# Reshaping a minibinder against a DUF2218 protein

The target is a DUF2218 domain-containing protein from Gammaproteobacteria, possibly just one domain of it. Its site combines helices rich in arginine, lysine and histidine with a loop bearing a tryptophan.

Target sequence: MIATTTVKTATPSKYINRLCKHFAHKVTVQYDDNQGEVIFNVGKGLIAKMADGLIMTAEADTQENLATVIEIMDRHFVRVAWQEELTLSWTKPSV

Starting minibinder, 91 residues: SLFEKEAEEFFDFMDELGVEIENSPNFLEEFEKEFYKYVKNLKYKDVFVKAFEKTMKKVEKKGPENVTYEDFDDIFVLDLVKDLRKELRLQ

Predicted starting complex, target first:
């Protein structure tokens, strides 16, 4: 099960590095300037460059675990991107 | 800007301190001590102190014994981000 959100920003690598550095204190993280992968107990979070910004992806086996990954990613992105007055809209892909 | 740099470095400070104290039964006292020591010489100290004081009023109202480090961190980050954004508009 997957959900995504996109963020328009001129500085995607800055936020990728900040978010991944932040998570690396507690969980397994692999990242570079273009993308990051964060392994949670309940699922996985991804953040990557895209045209005009970045995309974050939440992935989990169940709806409950997916909602948990979304909440974690959303809450911590607000911290690292505090300059951006953002409300993130997470969407599930249509089947 | 110096303001944005102080804000970014403050979040690094919080992350590093959190790793050390999050499981301490005295984490609020330890955080308060290190916080005031850290912000003492910052140009924008008042922005950080104002947010911390708002957070601690909320923690006191909930009862400090009922607040985990994660609860404290969540409350403080929200209070701080609001005040940082307000200050950013004045830059």
């Amino acid at each position: 099960m997957i959900a995504t959100t996109t963020v328009k920003t001129a500085t995607p690598s800055k936020y990728i590095n900040r978010l991944c550095k932040h998570f690396a204190h507690k969980v397994t993280v692999q990242y570079d300037d273009n993308q990051g992968e964060v392994i949670f107990n309940v699922g996985k979070g991804l953040i990557a460059k895209m045209a005009d910004g970045l995309i974050m992806t939440a992935e989990a086996d169940t709806q409950e675990n997916l909602a948990t990954v979304i909440e974690i990613m959303d809450r911590h992105f607000v911290r690292v991107a505090w300059q951006e007055e953002l409300t993130l809209s997470w969407t599930k892909p249509s089947v | 800007s110096l303001f944005e740099k102080e804000a970014e470095e403050f979040f690094d400070f919080m992350d590093e301190l959190g790793v050390e104290i999050e499981n301490s039964p005295n984490f609020l006292e330890e955080f308060e001590k290190e916080f005031y020591k850290y912000v003492k010489n910052l140009k924008y100290k008042d922005v950080f102190v104002k947010a911390f004081e708002k957070t601690m009023k909320k923690v006191e109202k909930k009862g400090p014994e009922n607040v985990t480090y994660e609860d404290f961190d969540d409350i403080f980050v929200l209070d701080l981000v609001k005040d940082l954004r307000k200050e950013l508009r004045l830059q």

Nothing here is measured in the lab: both the structures and the effects of substitutions are computed.

Initially, binder helices 1 and 4 gather mostly hydrophobic side chains around target Trp82, while acidic groups pair with target Arg18, Lys21, Lys26, Arg75 and Arg79. Each mutant is built on, and compared with, the current lead, the best design so far. Residues belong to the binder unless marked as the target's.

## Phe11Ile, Glu70His and Leu88Tyr

With isoleucine in place of Phe11, histidine in place of Glu70 and tyrosine in place of Leu88, the design ranks lower. Phe11 and Leu88 normally rest against target Trp82, and Glu70 pairs with target Arg75. The mutant cannot be placed reliably, perhaps because packing and charge pairing are disturbed together.

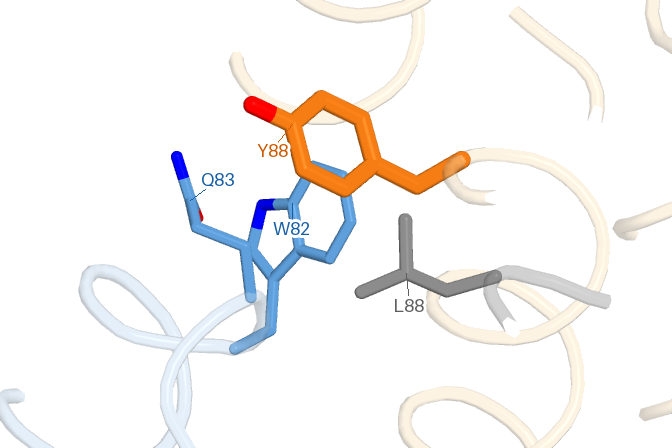
Leu88Tyr beside target Trp82 and Gln83, with the old side chain gray, the new one orange and target residues blue. Only one of the repeated predictions is pictured each time, with dashes for its possible hydrogen bonds; a bond that most other predictions lack is treated as absent in the text.

## Glu20Lys, Ser24Asp and Leu90Ala

Lysine in place of Glu20, aspartate in place of Ser24 and alanine in place of Leu90 leave the ranking essentially unchanged. None of these positions touches the target consistently, before or after, and the starting design remains the current lead.

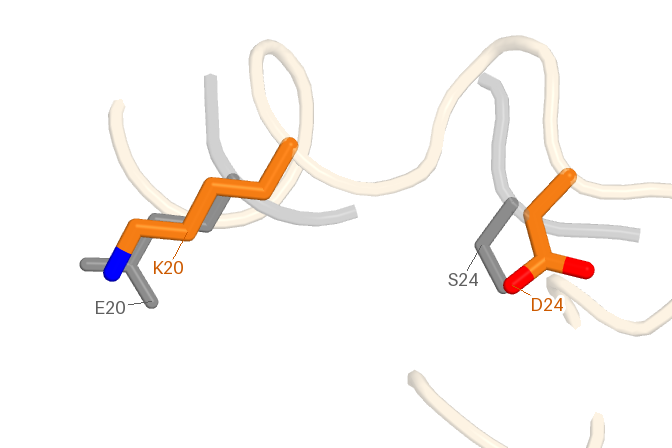
Glu20Lys and Ser24Asp, with no target residue near enough to draw.

## Val77Tyr and Val81Ala

Tyrosine in place of Val77 and alanine in place of Val81, both on helix 4, are predicted to boost binding. Tyrosine offers target Arg79 a broad ring, a good partner for a flat guanidinium group, while alanine only grazes target Trp82. Arg85 gains a salt bridge to target Glu85, although Asp15 loses one to target Arg79. Both substitutions are carried forward.

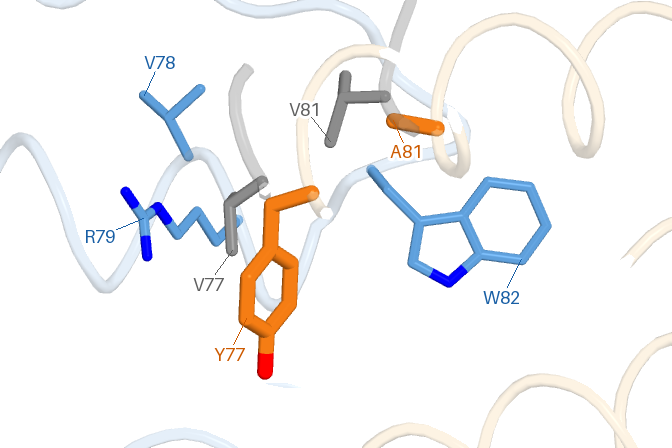
Val77Tyr and Val81Ala with target Val78, Arg79 and Trp82.

## Asp15Ile and Leu84Lys

Isoleucine in place of Asp15 with lysine in place of Leu84 ranks far worse, and no dependable complex emerges. Isoleucine cannot reproduce the hydrogen bond to target His22, and lysine brings charge into the hydrophobic cluster around target Trp82. Either could be responsible.

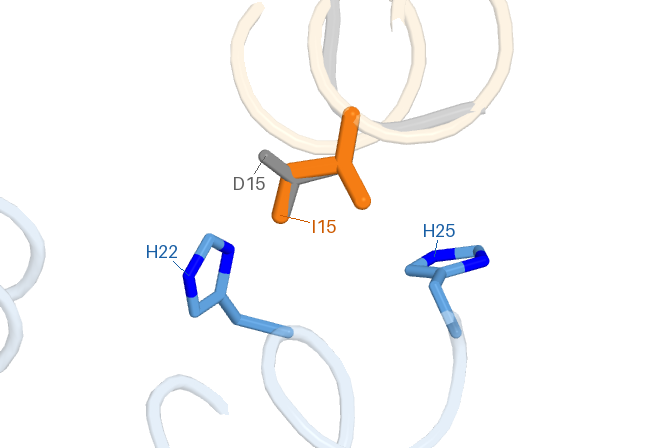
Asp15Ile laid onto the earlier design's pose, near target His22 and His25.

## Glu8Ile and Asp12Asn

Putting isoleucine in place of Glu8 and asparagine in place of Asp12 is expected to hurt. Helix 1 trades salt bridges with target Arg18 and Lys21 for packing against target Arg18 and Val80 and a hydrogen bond to target His22. Glu22 also loses target Lys26. Neutral contacts seem a poor exchange on this basic surface.

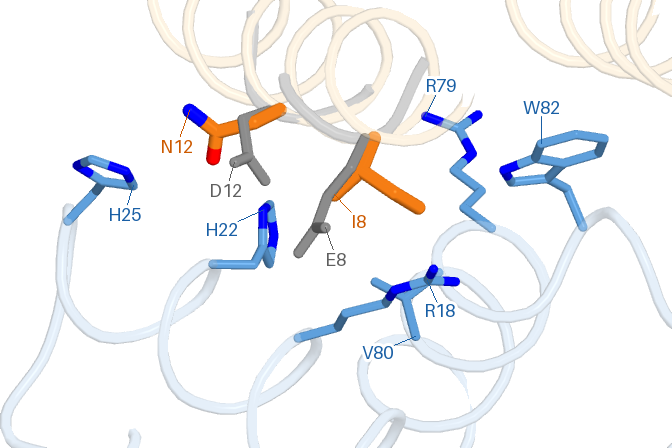
Glu8Ile and Asp12Asn, the old binder laid onto the new pose, with target Arg18, His22 and Val80 among the neighbors.

## Glu8Lys and Leu84Met

Lysine in place of Glu8 plus methionine in place of Leu84 is computed to be strongly unfavorable, leaving the binding mode uncertain. Repulsion from target Arg18, formerly the glutamate's partner, is plausible, but so is a poorer fit of methionine against target Trp82.

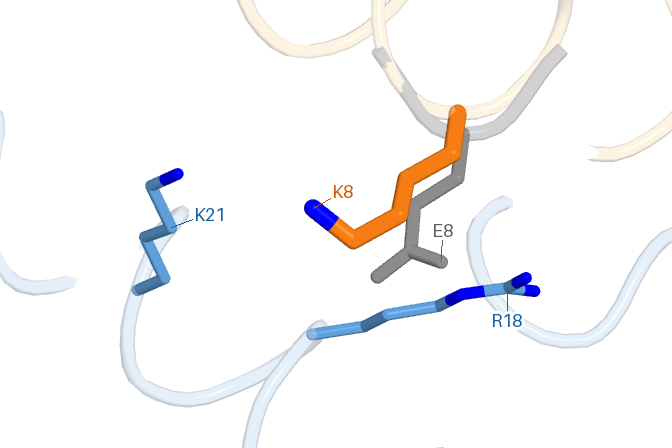
Glu8Lys near target Arg18 and Lys21.

## Glu16Thr, Glu22Tyr and Tyr77Gln

The mutant with threonine in place of Glu16, tyrosine in place of Glu22 and glutamine in place of Tyr77 ranks much lower. The original residues meet target His25, Lys26 and Arg79, respectively. Removing a salt bridge and an aromatic ring could both matter, but there is no trustworthy structure to consult.

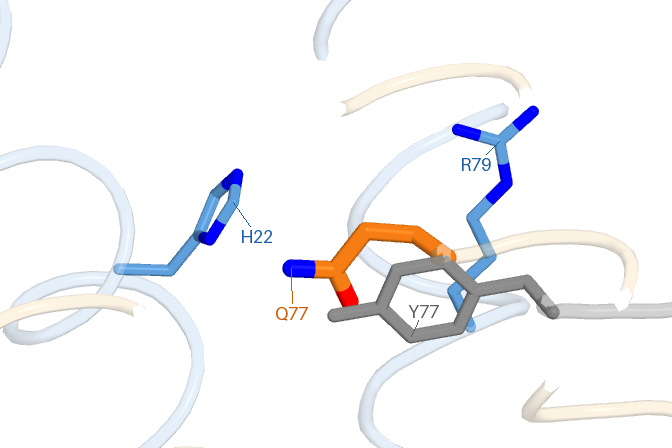
Tyr77Gln with target His22 and Arg79.

## Glu16Lys and Tyr77Val

Lysine in place of Glu16, with valine back in place of Tyr77, is predicted to diminish binding. Lys16 still lies against target His25 and Val77 against target Arg79, and several starting contacts return. Those apparently do not make up for the smaller side chain at 77, though its effect is not isolated.

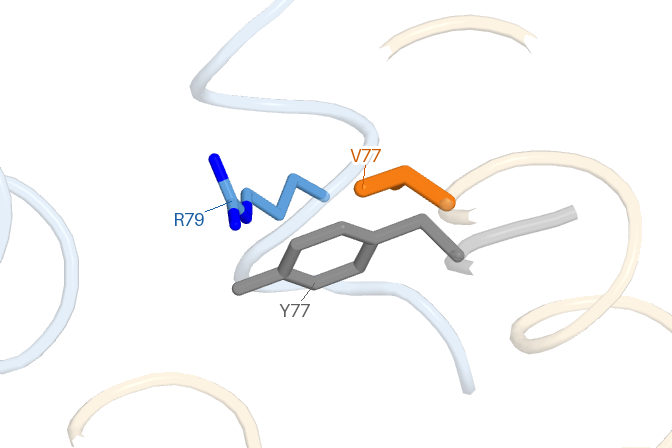
Tyr77Val beside target Arg79.

## Asp74Glu and Tyr77Thr

Glutamate in place of Asp74 and threonine in place of Tyr77 rank worse together. The longer acid gives up the salt bridge to target Arg79 and merely brushes target Arg75. Threonine adds a hydrogen bond to target Arg79, seemingly too little to replace an ion pair and a ring.

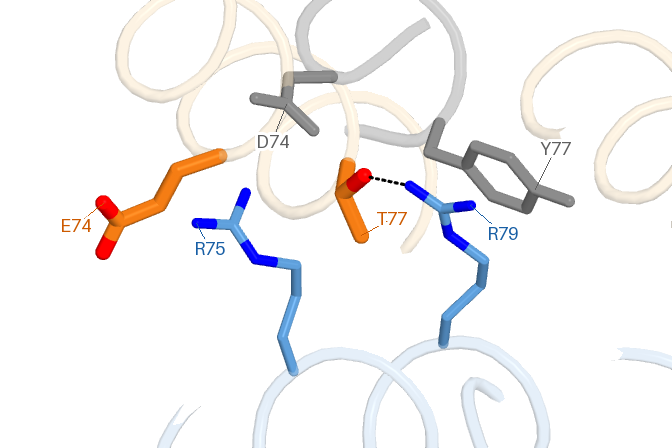
Tyr77Thr and Asp74Glu with target Arg75 and Arg79.

## Arg85Ile and Leu88Gln

Isoleucine in place of Arg85 with glutamine in place of Leu88 is computed to be unfavorable. Both still touch target Trp82, but isoleucine can make neither arginine's hydrogen bond to that residue's backbone nor its salt bridge to target Glu85. Packing alone may hold this loop less well.

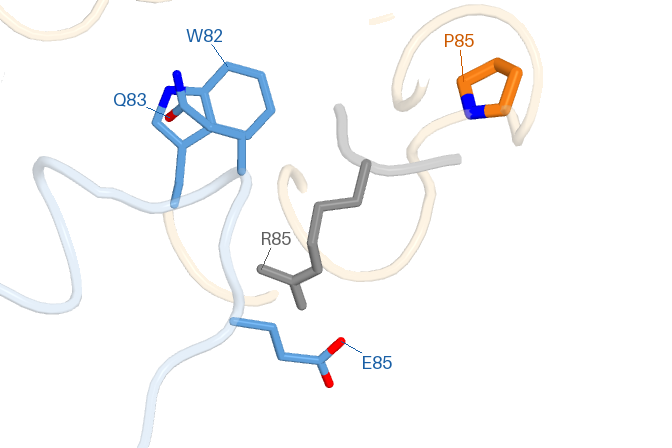
Arg85Pro laid onto the earlier design's pose, near target Trp82, Gln83 and Glu85.

## Asp15Ala and Arg85Pro

Alanine in place of Asp15 with proline in place of Arg85, tried on the same lead just before the preceding mutant, is expected to hurt badly. No reliable complex results. Alanine removes the hydrogen bond to target His22, while proline removes arginine's polar contacts with the target loop and probably distorts helix 4.

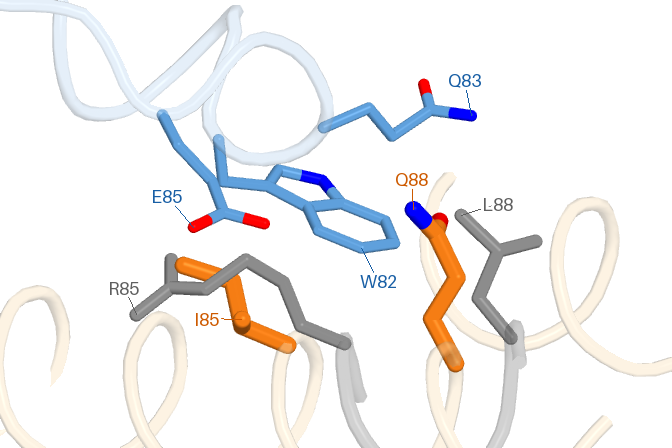
Arg85Ile and Leu88Gln with target Trp82, Gln83 and Glu85.

## Glu8Asp, Tyr77Val and Leu88Glu

The design ranks lower with aspartate in place of Glu8, valine in place of Tyr77 and glutamate in place of Leu88. Asp8 keeps the salt bridge to target Arg18, and new hydrogen bonds reach target Trp82 and Gln83. The cost may lie in the missing ring, the charge at 88 or Glu22's lost pairing with target Lys26.

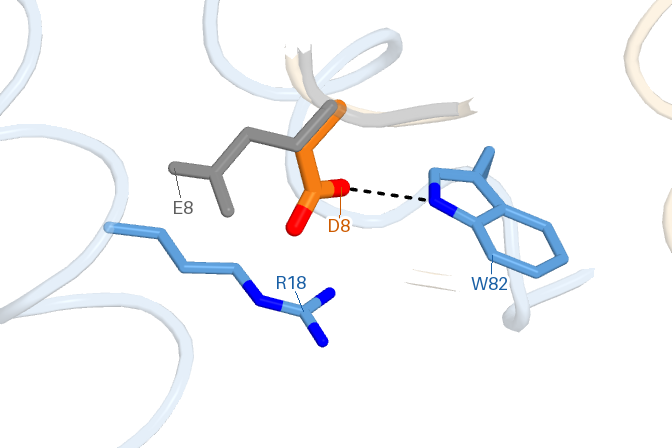
Glu8Asp, the old binder laid onto the new pose, with target Arg18 and Trp82.

## Asp15Ser and Glu16Lys

Serine in place of Asp15 and lysine in place of Glu16 are expected to help. The small hydroxyl preserves the hydrogen bond to target His22, both residues lean on target His25, and Asp12 gains a hydrogen bond to that same ring. The histidines may need a polar partner more than a charged one. This pair joins the current lead.

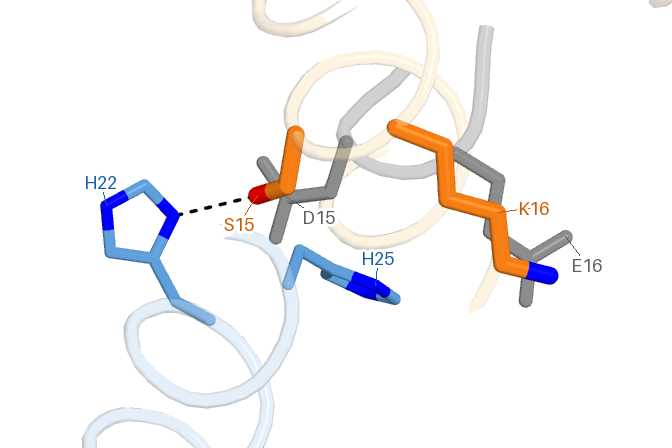
Asp15Ser and Glu16Lys beside target His22 and His25.

## Glu8Asp, Val49Ile and Asp73Ala

Aspartate in place of Glu8, isoleucine in place of Val49 and alanine in place of Asp73 are computed to be favorable. Asp8 still pairs with target Arg18, and position 49, on helix 3, makes no lasting target contact. Alanine surrenders salt bridges to target Arg75 and Arg79, but Glu70 picks up the latter, suggesting that helix 4 has an acid to spare. All three substitutions are kept.

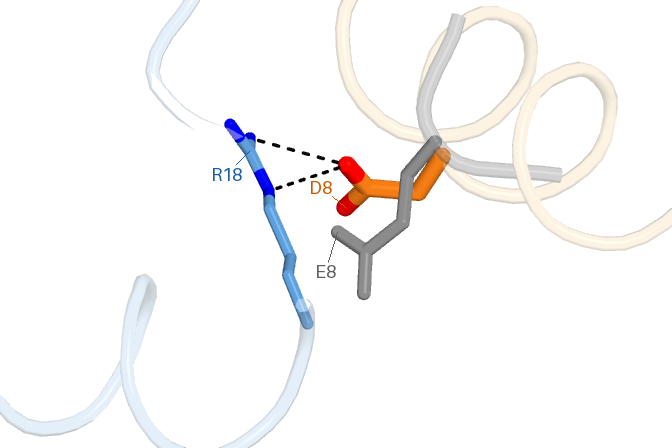
Glu8Asp beside target Arg18.

## Asp8Asn and Leu84Phe

Asparagine in place of Asp8 with phenylalanine in place of Leu84 is predicted to diminish binding sharply. The salt bridge to target Arg18 becomes a hydrogen bond. Phe84 contacts target Trp82, but Phe3 and Arg85 stop packing there, as though the larger ring crowds them out.

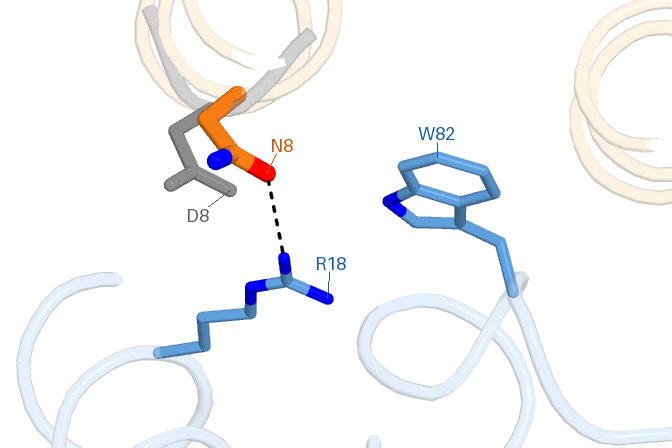
Asp8Asn with target Arg18 and Trp82.

## Ser15Asp, Ala73Asp and Tyr77Val

Restoring aspartate in place of both Ser15 and Ala73, and valine in place of Tyr77, ranks far worse. Both acids form salt bridges to target Arg79, yet Glu70 loses its own, Arg85 loses its bridge to target Glu85, and position 15 stops packing against the target histidines. The added acids may simply compete for one arginine.

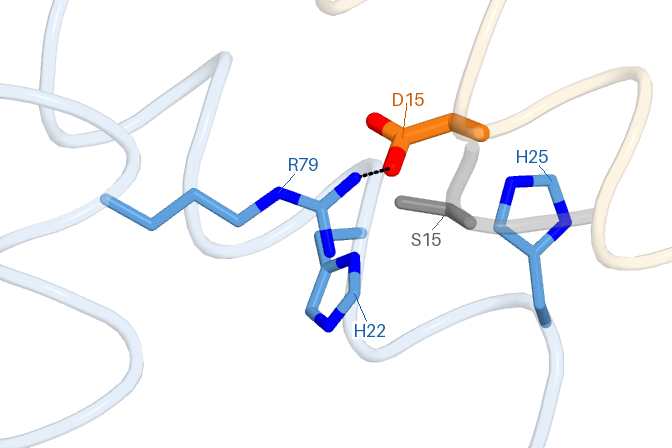
Ser15Asp with target His22, His25 and Arg79.

## Ala7Ile and Asp74Trp

Isoleucine in place of Ala7 and tryptophan in place of Asp74 are expected to hurt considerably. Tryptophan lies against target Arg75 but forfeits salt bridges to both target Arg75 and Arg79. Ile7 keeps touching target Trp82 while Phe3 loses contact, again hinting at crowding. New contacts between Tyr77 and target Val78 do not compensate.

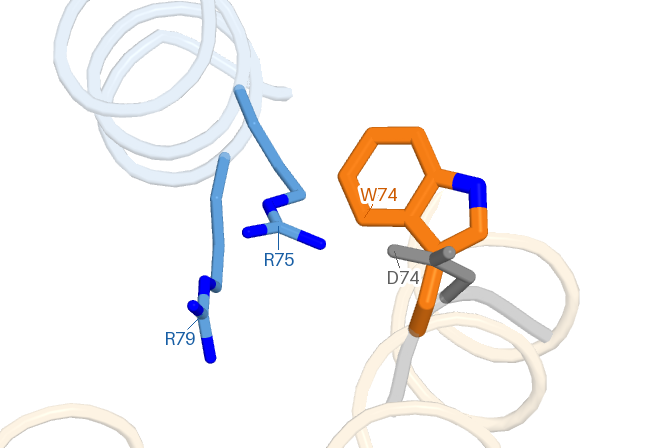
Asp74Trp beside target Arg75 and Arg79.

## Val19Gln and Glu70Asp

With glutamine in place of Val19 and aspartate in place of Glu70, the mutant ranks much lower. Asp70 loses both target Arg75 and Arg79, presumably for lack of reach. Gln19 retains valine's contacts with target His25 and Lys26, but Asp12's hydrogen bond and Ser15's packing with that histidine disappear.

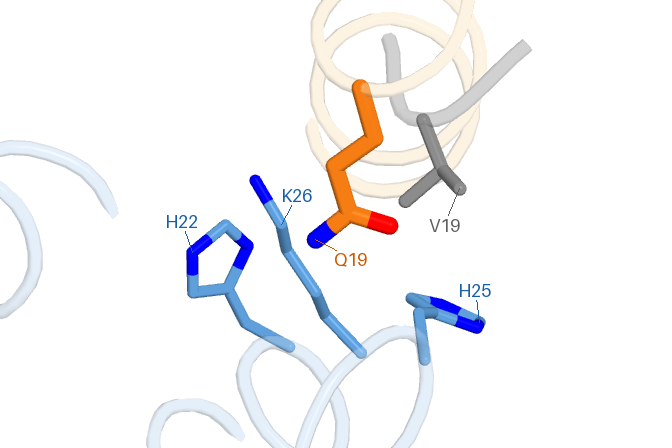
Val19Gln with target His22, His25 and Lys26.

## Ala7Arg and Leu84Phe

Arginine in place of Ala7 plus phenylalanine in place of Leu84 is computed to be highly unfavorable, with no credible binding arrangement. Both positions border target Trp82, so enlarging them together probably leaves its indole ring too little room.

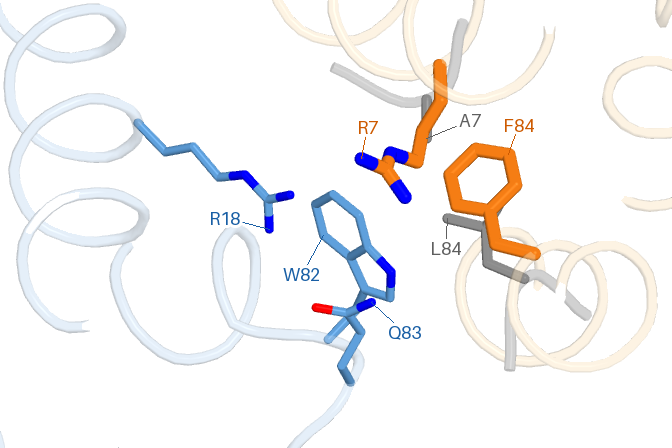
Ala7Arg and Leu84Phe near target Arg18, Trp82 and Gln83.

## The final design and what the target wants

The best design comes from the Glu8Asp, Val49Ile and Asp73Ala mutant, which also inherits Ser15, Lys16, Tyr77 and Ala81. It ranks far better than the start, and its interface is predicted with confidence.

Final sequence: SLFEKEADEFFDFMSKLGVEIENSPNFLEEFEKEFYKYVKNLKYKDVFIKAFEKTMKKVEKKGPENVTYEDFADIFYLDLAKDLRKELRLQ

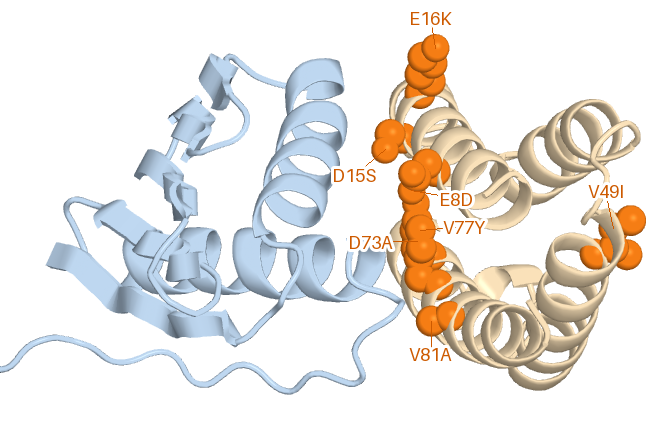
The whole final complex, target pale blue and binder pale orange, with side chains that differ from the start as orange spheres.

Every mutant combines substitutions, so preferences at single positions are inferences. Around target Trp82, the predictions favor a hydrophobic pocket of Phe3, Phe11, Leu84 and Leu88, with small alanines at 7 and 81. Beside it, Arg85 holds the target loop through its backbone and target Glu85.

On the basic helices, they favor well-placed acids: Asp8 for target Arg18, Glu22 for target Lys26, and Glu70 and Asp74 for target Arg75 and Arg79, with aromatic Tyr77 against the latter. Target His22 and His25 are suited by a small hydrogen-bonding residue at 15, supported by Asp12, Lys16 and Val19.

The predictions argue against bulk or charge at 7 and 84, replacing Tyr77 or Arg85, removing the negative charge at 8, and changing the length of the acids at 70 and 74. They also give no reason to crowd further acids around target Arg79.